# Walking through nanobody designs against an ester cyclase

The target is an ester cyclase from Actinomycetota.

Target sequence: MNSKGCFTAPSRTPERNSRPPHPLMAVASPKPNASNAEWVRWAFEMLNRHDVSALRPFWSDETVERFPDRTCRGPDEIAQYFEDAFAAMPDFHMEVLAIAEQGEDVLVHWRLTGTHDGPLLGIEPTHKSLAIDGMDHFVVRDGKVVSNFVVFDQMQYARQLA

Starting nanobody, numbered sequentially rather than by an antibody scheme: EVQLVESGGGLVKPGGSLRLSCAASGFTLSNYPMAWFRQAPGKEREFVSAILLLGLTEYADSVKGRFTISRDNAKNSLYLQMNSLRAEDTAVYYCARGKLFRRASDPEGYDYWGQGTLVTVSS

A model of the two together, with the target as the first chain:
């Protein structure tokens, strides 16, 4: 595996306590027979709690997430992408506006909100509020994310920070 | 596919000038943070300058006032005008495309790099 990964970060494993915090989490995972859409909706709830460690079992070493600015492969790179997002916007929140499922495909229209309080597009924190619309196309198989293709326009950020 | 190709390096005397170019393909350059980094022999890659979305610029202290970053959106190209060159400016200069949630000066904040162009300032 390429040790530089999506982030080219120091190879610290951001394996930050990859174990779940308790046998019973604050938001329980969906039941084993839950739909792929229910699993994806739960994943967005974990992102909104900034608990990417809860999502690590949902990813495999073969999982690929394609964001507009980078491709992340495997749980470490994907988790780091979101940790970077949380550092940029400590109040990061993704509202699911619509979700649809067909077989292994799950399509999500979301809206991200946050406050620009950390590194974002190289710009010093402006403390401005952000609202960004985007779409995810997940492929979910055997209880794991195979891939996620993420679409949003980075210029939405730039215009709101201007 | 994303490509960055630098040109314009060469041998120049101290006090002279060079203009570096970076041709970008596979993406719209103005939608990303773009930067120049340089690497002298035996040293780590160091930040030189960045131009951000909507035109905001940053410079390393060592080049401020001597170097100017710019872009031409119609040509999808990034430039570095280097004036008042010094021996310590000798390095391979790299063009790079930035990531969303990273600082401009952090080399780990860039995921695509050109091949580099050599600038030699002979004293």
């Amino acid at each position: 595996m390429n040790s530089k990964g999506c982030f080219t970060a120091p190879s610290r494993t951001p394996e930050r306590n990859s174990r779940p915090p308790h046998p019973l989490m604050a938001v329980a995972s969906p039941k084993p027979n839950a739909s792929n859409a229910e699993w994806v909706r739960w994943a967005f709830e974990m992102l909104n709690r900034h608990d990417v460690s809860a999502l690590r079992p949902f990813w495999s070493d073969e999982t690929v997430e394609r964001f507009p600015d980078r491709t992340c492969r495997g749980p470490d790179e994907i988790a780091q992408y979101f940790e970077d997002a949380f550092a940029a916007m400590p109040d990061f929140h993704m509202e699911v506006l619509a979700i649809a499922e067909q077989g292994e495909d799950v399509l999500v229209h979301w809206r991200l909100t946050g406050t620009h309080d950390g590194p974002l597009l190289g710009i010093e924190p402006t403390h401005k509020s952000l609202a960004i619309d985007g779409m995810d196309h997940f492929v979910v198989r055997d209880g794991k994310v195979v891939s996620n293709f993420v679409v949003f326009d980075q210029m939405q950020y730039a215009r709101q920070l201007a | 596919e994303v490509q960055l190709v630098e040109s314009g390096g060469g041998l120049v005397k101290p006090g002279g000038s060079l203009r570096l170019s970076c041709a970008a393909s596979g993406f719209t350059l103005s939608n990303y943070p773009m930067a120049w980094f340089r690497q002298a022999p035996g040293k780590e890659r160091e930040f030189v300058s960045a131009i951000l979305l909507l035109g905001l610029t940053e410079y390393a202290d060592s080049v401020k006032g001597r170097f100017t970053i710019s872009r031409d959106n119609a040509k999808n190209s990034l430039y570095l005008q280097m004036n008042s060159l010094r021996a310590e400016d000798t390095a391979v200069y790299y063009c790079a495309r930035g990531k969303l949630f990273r600082r401009a000066s952090d080399p780990e904040g860039y995921d695509y790099w050109g091949q580099g162009t050599l600038v030699t300032v002979s004293s």

All structures here are computed, and the effects on binding are estimates that no experiment has checked.

## Design 1: E108T

Threonine replaces the binder's Glu108, a CDR3 residue with no lasting target contact. Predicted affinity is lower, so the starting nanobody remains the running best. The variant cannot be placed reliably on the target, and the contacts do not explain why.

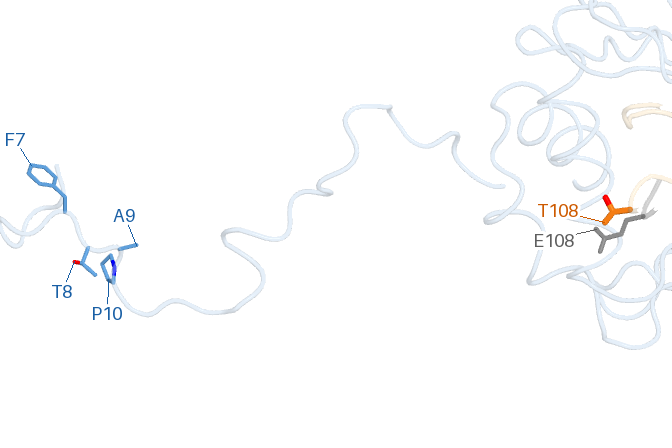
E108T near target Phe7, Thr8, Ala9 and Pro10, with the old side chain gray, the new one orange and target residues blue. In every panel, a dashed line is a polar contact in that particular model; the discussion ignores those that don't recur across predictions.

## Design 2: K99G

Lys99 in CDR3, which lies against the target's Arg70, becomes glycine. The modelled interface improves, and K99G is carried forward.

Gly99 only brushes target Asp69 and Leu121, but the binder's Gly109 gains a backbone hydrogen bond to Arg70. Binder Leu100 and Arg102 add packing against target Gln154 and Asp84, respectively. Meanwhile, binder Phe101 loses target Met89, and Arg102 loses its backbone hydrogen bond with target Gly122. The likely benefit is relief from having two positive charges close together.

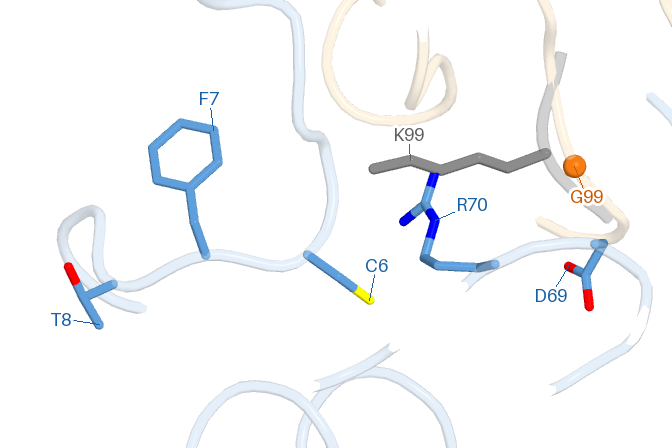
K99G with target Cys6, Phe7, Thr8, Asp69 and Arg70.

## Design 3: L54G

Leu54 in CDR2 rests on Met155 and Ala158 in a target helix. With glycine in its place, the design underperforms the running best in silico. Gly54 makes no lasting contact, and binder Leu100 loses target Gln154. Removing the side chain probably uncovers a nonpolar patch that leucine shields from water.

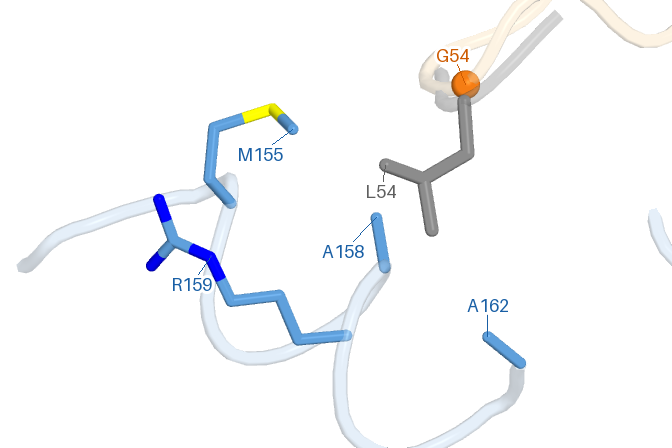
L54G beside target Met155, Ala158, Arg159 and Ala162.

## Design 4: E108D

The binder's Glu108, now grazing target Arg70, is shortened to aspartate. Predicted affinity is essentially unchanged, and glutamate stays. Asp108 grazes the same arginine. Negative charge might be what threonine lacks here, although that replacement is tested with binder Lys99 still present, so the comparison is imperfect.

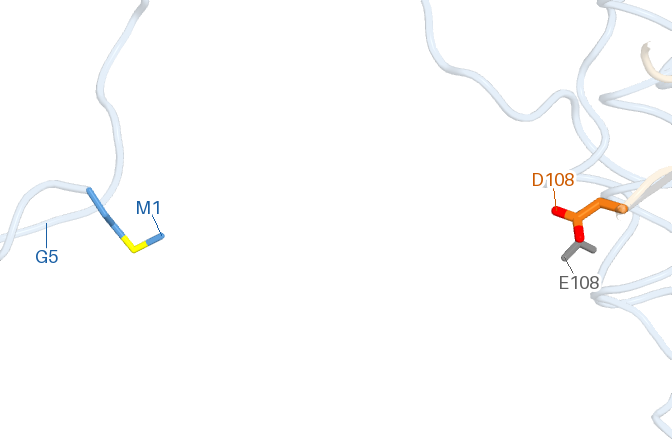
E108D with target Met1 and Gly5.

## Design 5: L54Y

Tyrosine replaces binder Leu54, which covers target Met155 and Ala158. The replacement is expected to reduce affinity and is dropped. Tyr54 keeps Ala158 and reaches target Arg159 and Ala162, but leaves Met155. Contacts farther along the helix apparently cannot make up for losing the methionine.

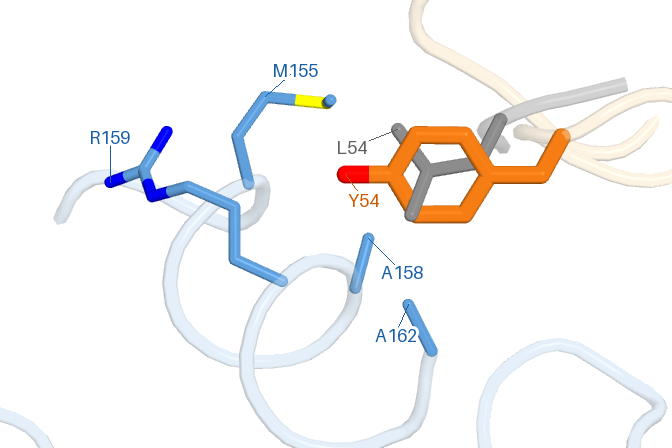
L54Y alongside target Met155, Ala158, Arg159 and Ala162.

## Design 6: Y112V

Tyr112, at the end of CDR3, makes only glancing contact with target Ser3 and is changed to valine. The design performs about as well in silico as the running best, which keeps tyrosine. Val112 has no persistent target partner, suggesting that this position contributes little to the interface.

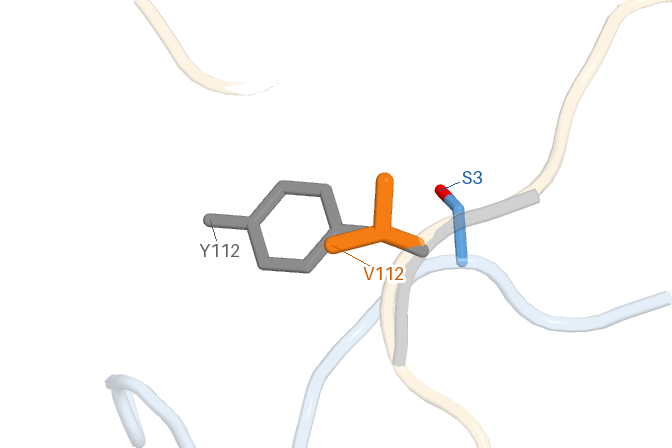
Y112V near target Ser3.

## Design 7: F101I

Isoleucine replaces Phe101 in CDR3, whose ring nestles among the target's helical Tyr81, Asp84, Ala85 and Ala88 and its loop residue Leu120. The modelled interface deteriorates sharply, so phenylalanine stays. No dependable bound arrangement emerges. Hydrophobicity alone seems insufficient, since a smaller, branched side chain probably cannot fill the space occupied by a flat ring.

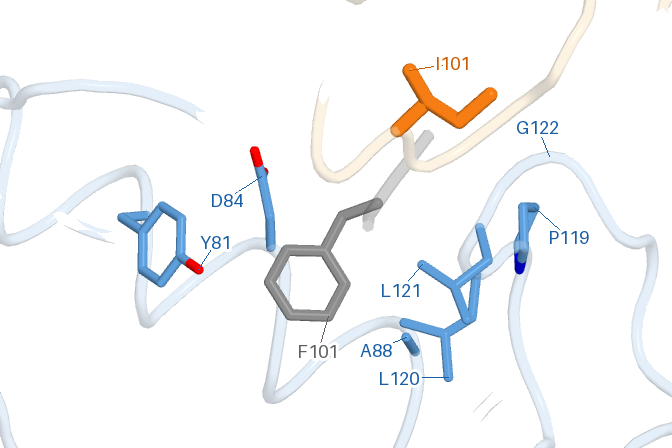
F101I among target Tyr81, Asp84, Ala88 and Pro119 through Gly122.

## Design 8: R102G

Arg102 in CDR3 lies against target Asp84 and forms a salt bridge with it. Replacing it with glycine is predicted to stabilize the complex, and the running best becomes K99G/R102G.

Gly102 restores the backbone hydrogen bond with target Gly122. Binder Tyr32 gains packing against target Asp69 and Gln154, and binder Arg97 hydrogen-bonds to the Asp69 backbone. In exchange, binder Leu100 stops packing against Asp69 and Gln154, and binder Gly109 loses its bond to target Arg70. Glycine's conformational freedom may let the loop settle more comfortably, outweighing the lost salt bridge.

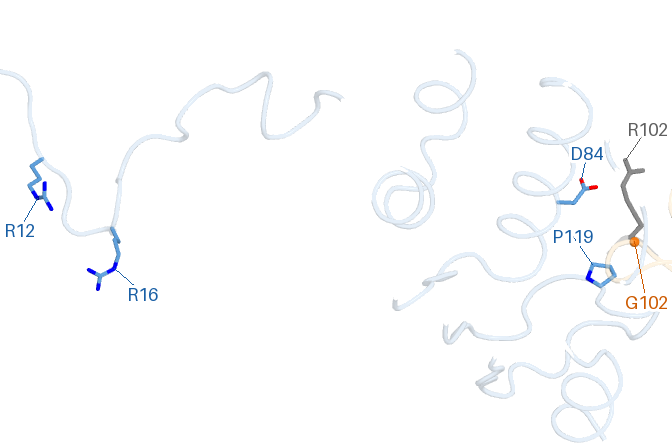
R102G with target Arg12, Arg16, Asp84 and Pro119.

## Design 9: F101G

Glycine replaces binder Phe101, removing the ring that meets target Tyr81, Asp84, Ala85, Ala88 and Leu120. Predicted affinity is far lower, and the running best stands. The variant's position on the target is uncertain. Together with the isoleucine result, this suggests that the ring anchors CDR3.

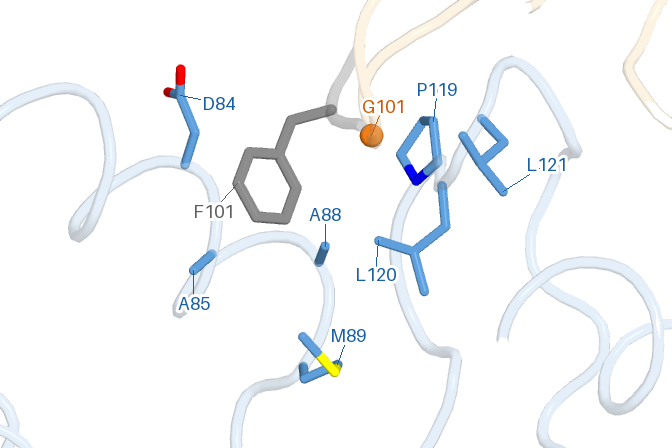
F101G laid onto the earlier design's pose, with target Asp84, Ala85, Ala88, Met89 and Pro119 through Leu121.

## Design 10: A104Y

Ala104 in CDR3, which touches target Gly122, is enlarged to tyrosine. This replacement is predicted to destabilize the complex and is not kept. Tyr104 retains Gly122 and adds target Glu124, while binder Tyr32 loses target Gln154. The bulky ring may shift the binder enough to cost more than it adds.

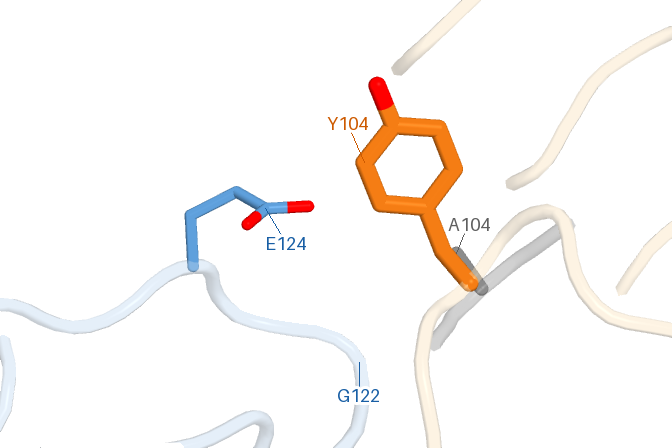
A104Y beside target Gly122 and Glu124.

## Design 11: G102W

Tryptophan replaces binder Gly102, whose backbone hydrogen-bonds with that of target Gly122. The design underperforms by a wide margin in silico, so glycine remains. There is no trustworthy pose to inspect. With glycine ahead of both arginine and tryptophan, this position plausibly needs either little bulk or unusual backbone freedom.

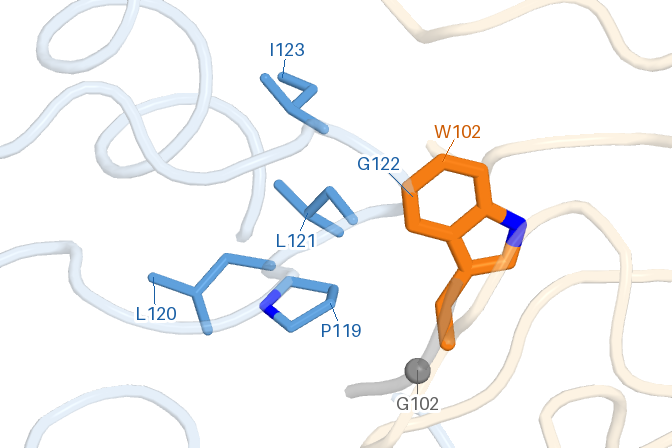
G102W laid onto the earlier design's pose, with target Pro119 through Ile123.

## Design 12: E58K

Glu58 in CDR2 skims target Gly122, and replacing it with lysine reverses its charge. The modelled interface is about as good as before, and the replacement is not adopted. Lys58 donates a hydrogen bond to the Gly122 backbone. That bond may merely substitute for bonds to water, giving little net gain.

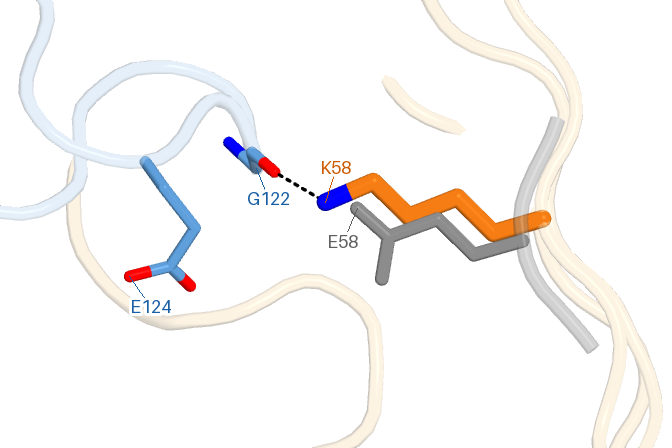
E58K near target Gly122 and Glu124.

## Design 13: L52Y

Leu52 in CDR2, seated against target Gly122, becomes tyrosine. The change is expected to reduce affinity greatly, so leucine is retained.

Tyr52 contacts target Leu121 and Gly122 and hydrogen-bonds to the latter's backbone. Binder Leu100 regains packing with target Asp69 and Gln154, as does binder Phe101 with target Met89. However, the binder's Tyr32 and Arg97 lose the contacts they gained with R102G. The ring may force a less favorable seating despite its added contacts.

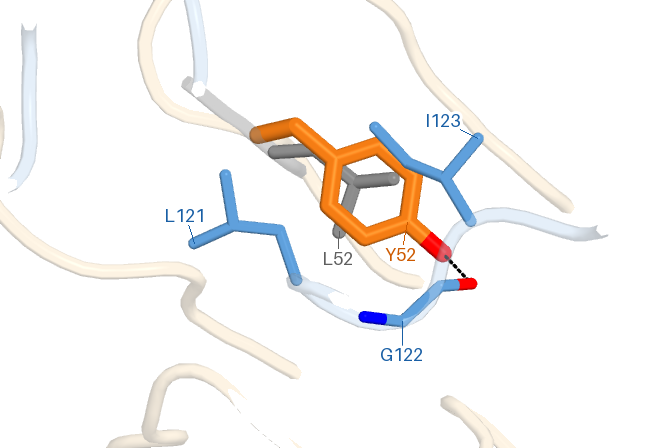
L52Y against target Leu121, Gly122 and Ile123.

## Design 14: L54Q

Polar glutamine replaces binder Leu54 over target Met155 and Ala158. The modelled interface deteriorates, leaving the running best as it is. Gln54 only grazes target Ala158 and Ala162, and binder Tyr32 loses target Gln154. Glycine, tyrosine and glutamine all give up Met155, which points to that nonpolar contact as leucine's advantage.

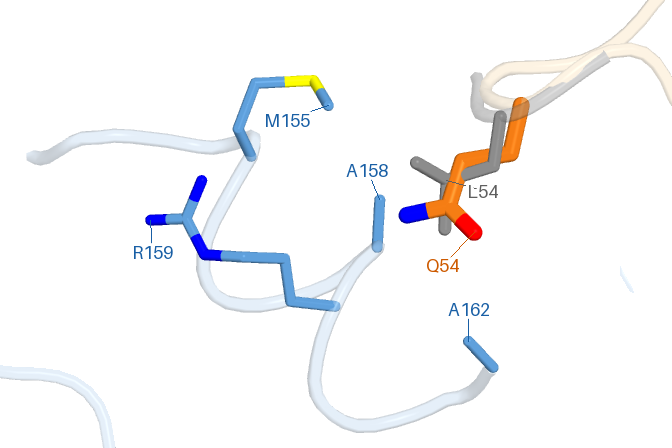
L54Q with target Met155, Ala158, Arg159 and Ala162.

## Design 15: L52I

Binder Leu52, in contact with target Gly122, is exchanged for its isomer isoleucine. Predicted affinity is much lower, and the replacement is discarded. Ile52 meets target Ile123 instead, binder Ala104 also loses Gly122, and binder Leu100 regains packing with target Asp69. Isoleucine branches closer to the backbone, so, as with tyrosine, shape may be the problem. These modest contact changes do not fully explain so large a drop.

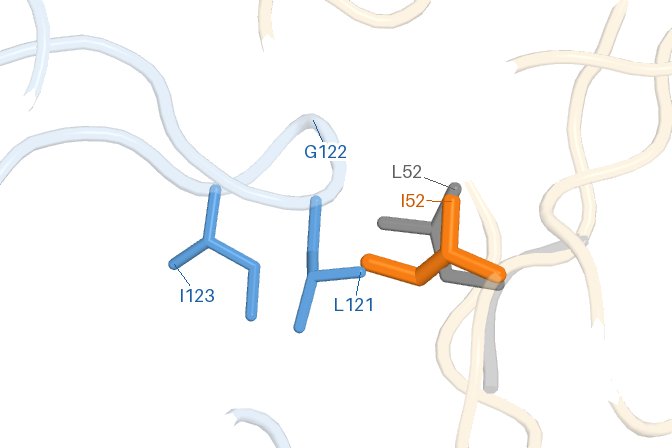
L52I with the old binder laid onto the new pose, beside target Leu121, Gly122 and Ile123.

## Design 16: L100G

Glycine replaces Leu100 in CDR3. The leucine side chain contacts target Leu120, Leu121, Phe152 and Tyr157, while its backbone hydrogen-bonds to target Asp69 and Leu121. The replacement is predicted to destabilize the complex severely and is not kept. No reliable placement is found. Although glycine could in principle make the same backbone bonds, leucine probably supplies the hydrophobic burial that holds them in position.

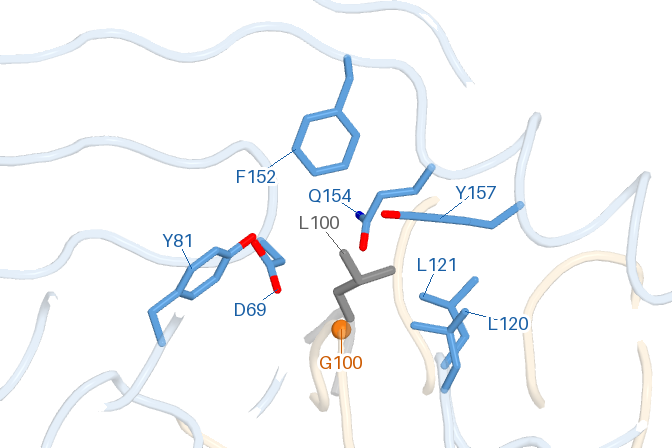
L100G among target Asp69, Tyr81, Leu120, Leu121, Phe152, Gln154 and Tyr157.

## The overall best and what this target favors

The best design is K99G/R102G, which far outperforms the starting nanobody in silico and has a confidently predicted interface.

Final sequence: EVQLVESGGGLVKPGGSLRLSCAASGFTLSNYPMAWFRQAPGKEREFVSAILLLGLTEYADSVKGRFTISRDNAKNSLYLQMNSLRAEDTAVYYCARGGLFGRASDPEGYDYWGQGTLVTVSS

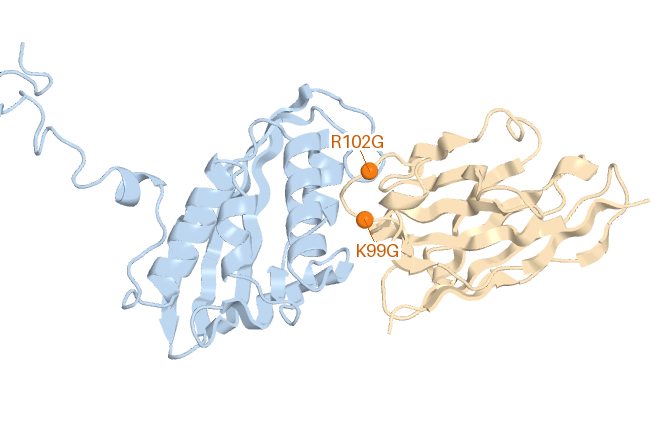
The final complex, with the target pale blue, the binder pale orange and the K99G/R102G positions as orange spheres.

The predictions favor a hydrophobic core in CDR3: leucine at 100 against target Leu120, Leu121, Phe152 and Tyr157, and phenylalanine at 101 against the helix bearing Tyr81 through Ala88. In CDR2 they favor leucine at 52 against target Gly122 and at 54 over target Met155 and Ala158. Glycine is preferred at binder positions 99 and 102, probably to avoid repulsion from target Arg70 and to ease backbone pairing with Gly122.

Other binder residues support the modelled interface but are untested by replacement. These include Asn31, Tyr32, Pro33, Leu53 and Arg97, along with Arg103 and Asp111, which form salt bridges with target Glu124 and Arg70, respectively.

On the binder, the predictions argue against shrinking 100 or 101, positive charge at 99, bulk at 102 or 104, and reshaping the leucines at 52 and 54. The replacements tried at 58 and 112 make little difference, while 108 appears best left acidic. Throughout, a well-fitting shape seems to matter more than simply adding contacts.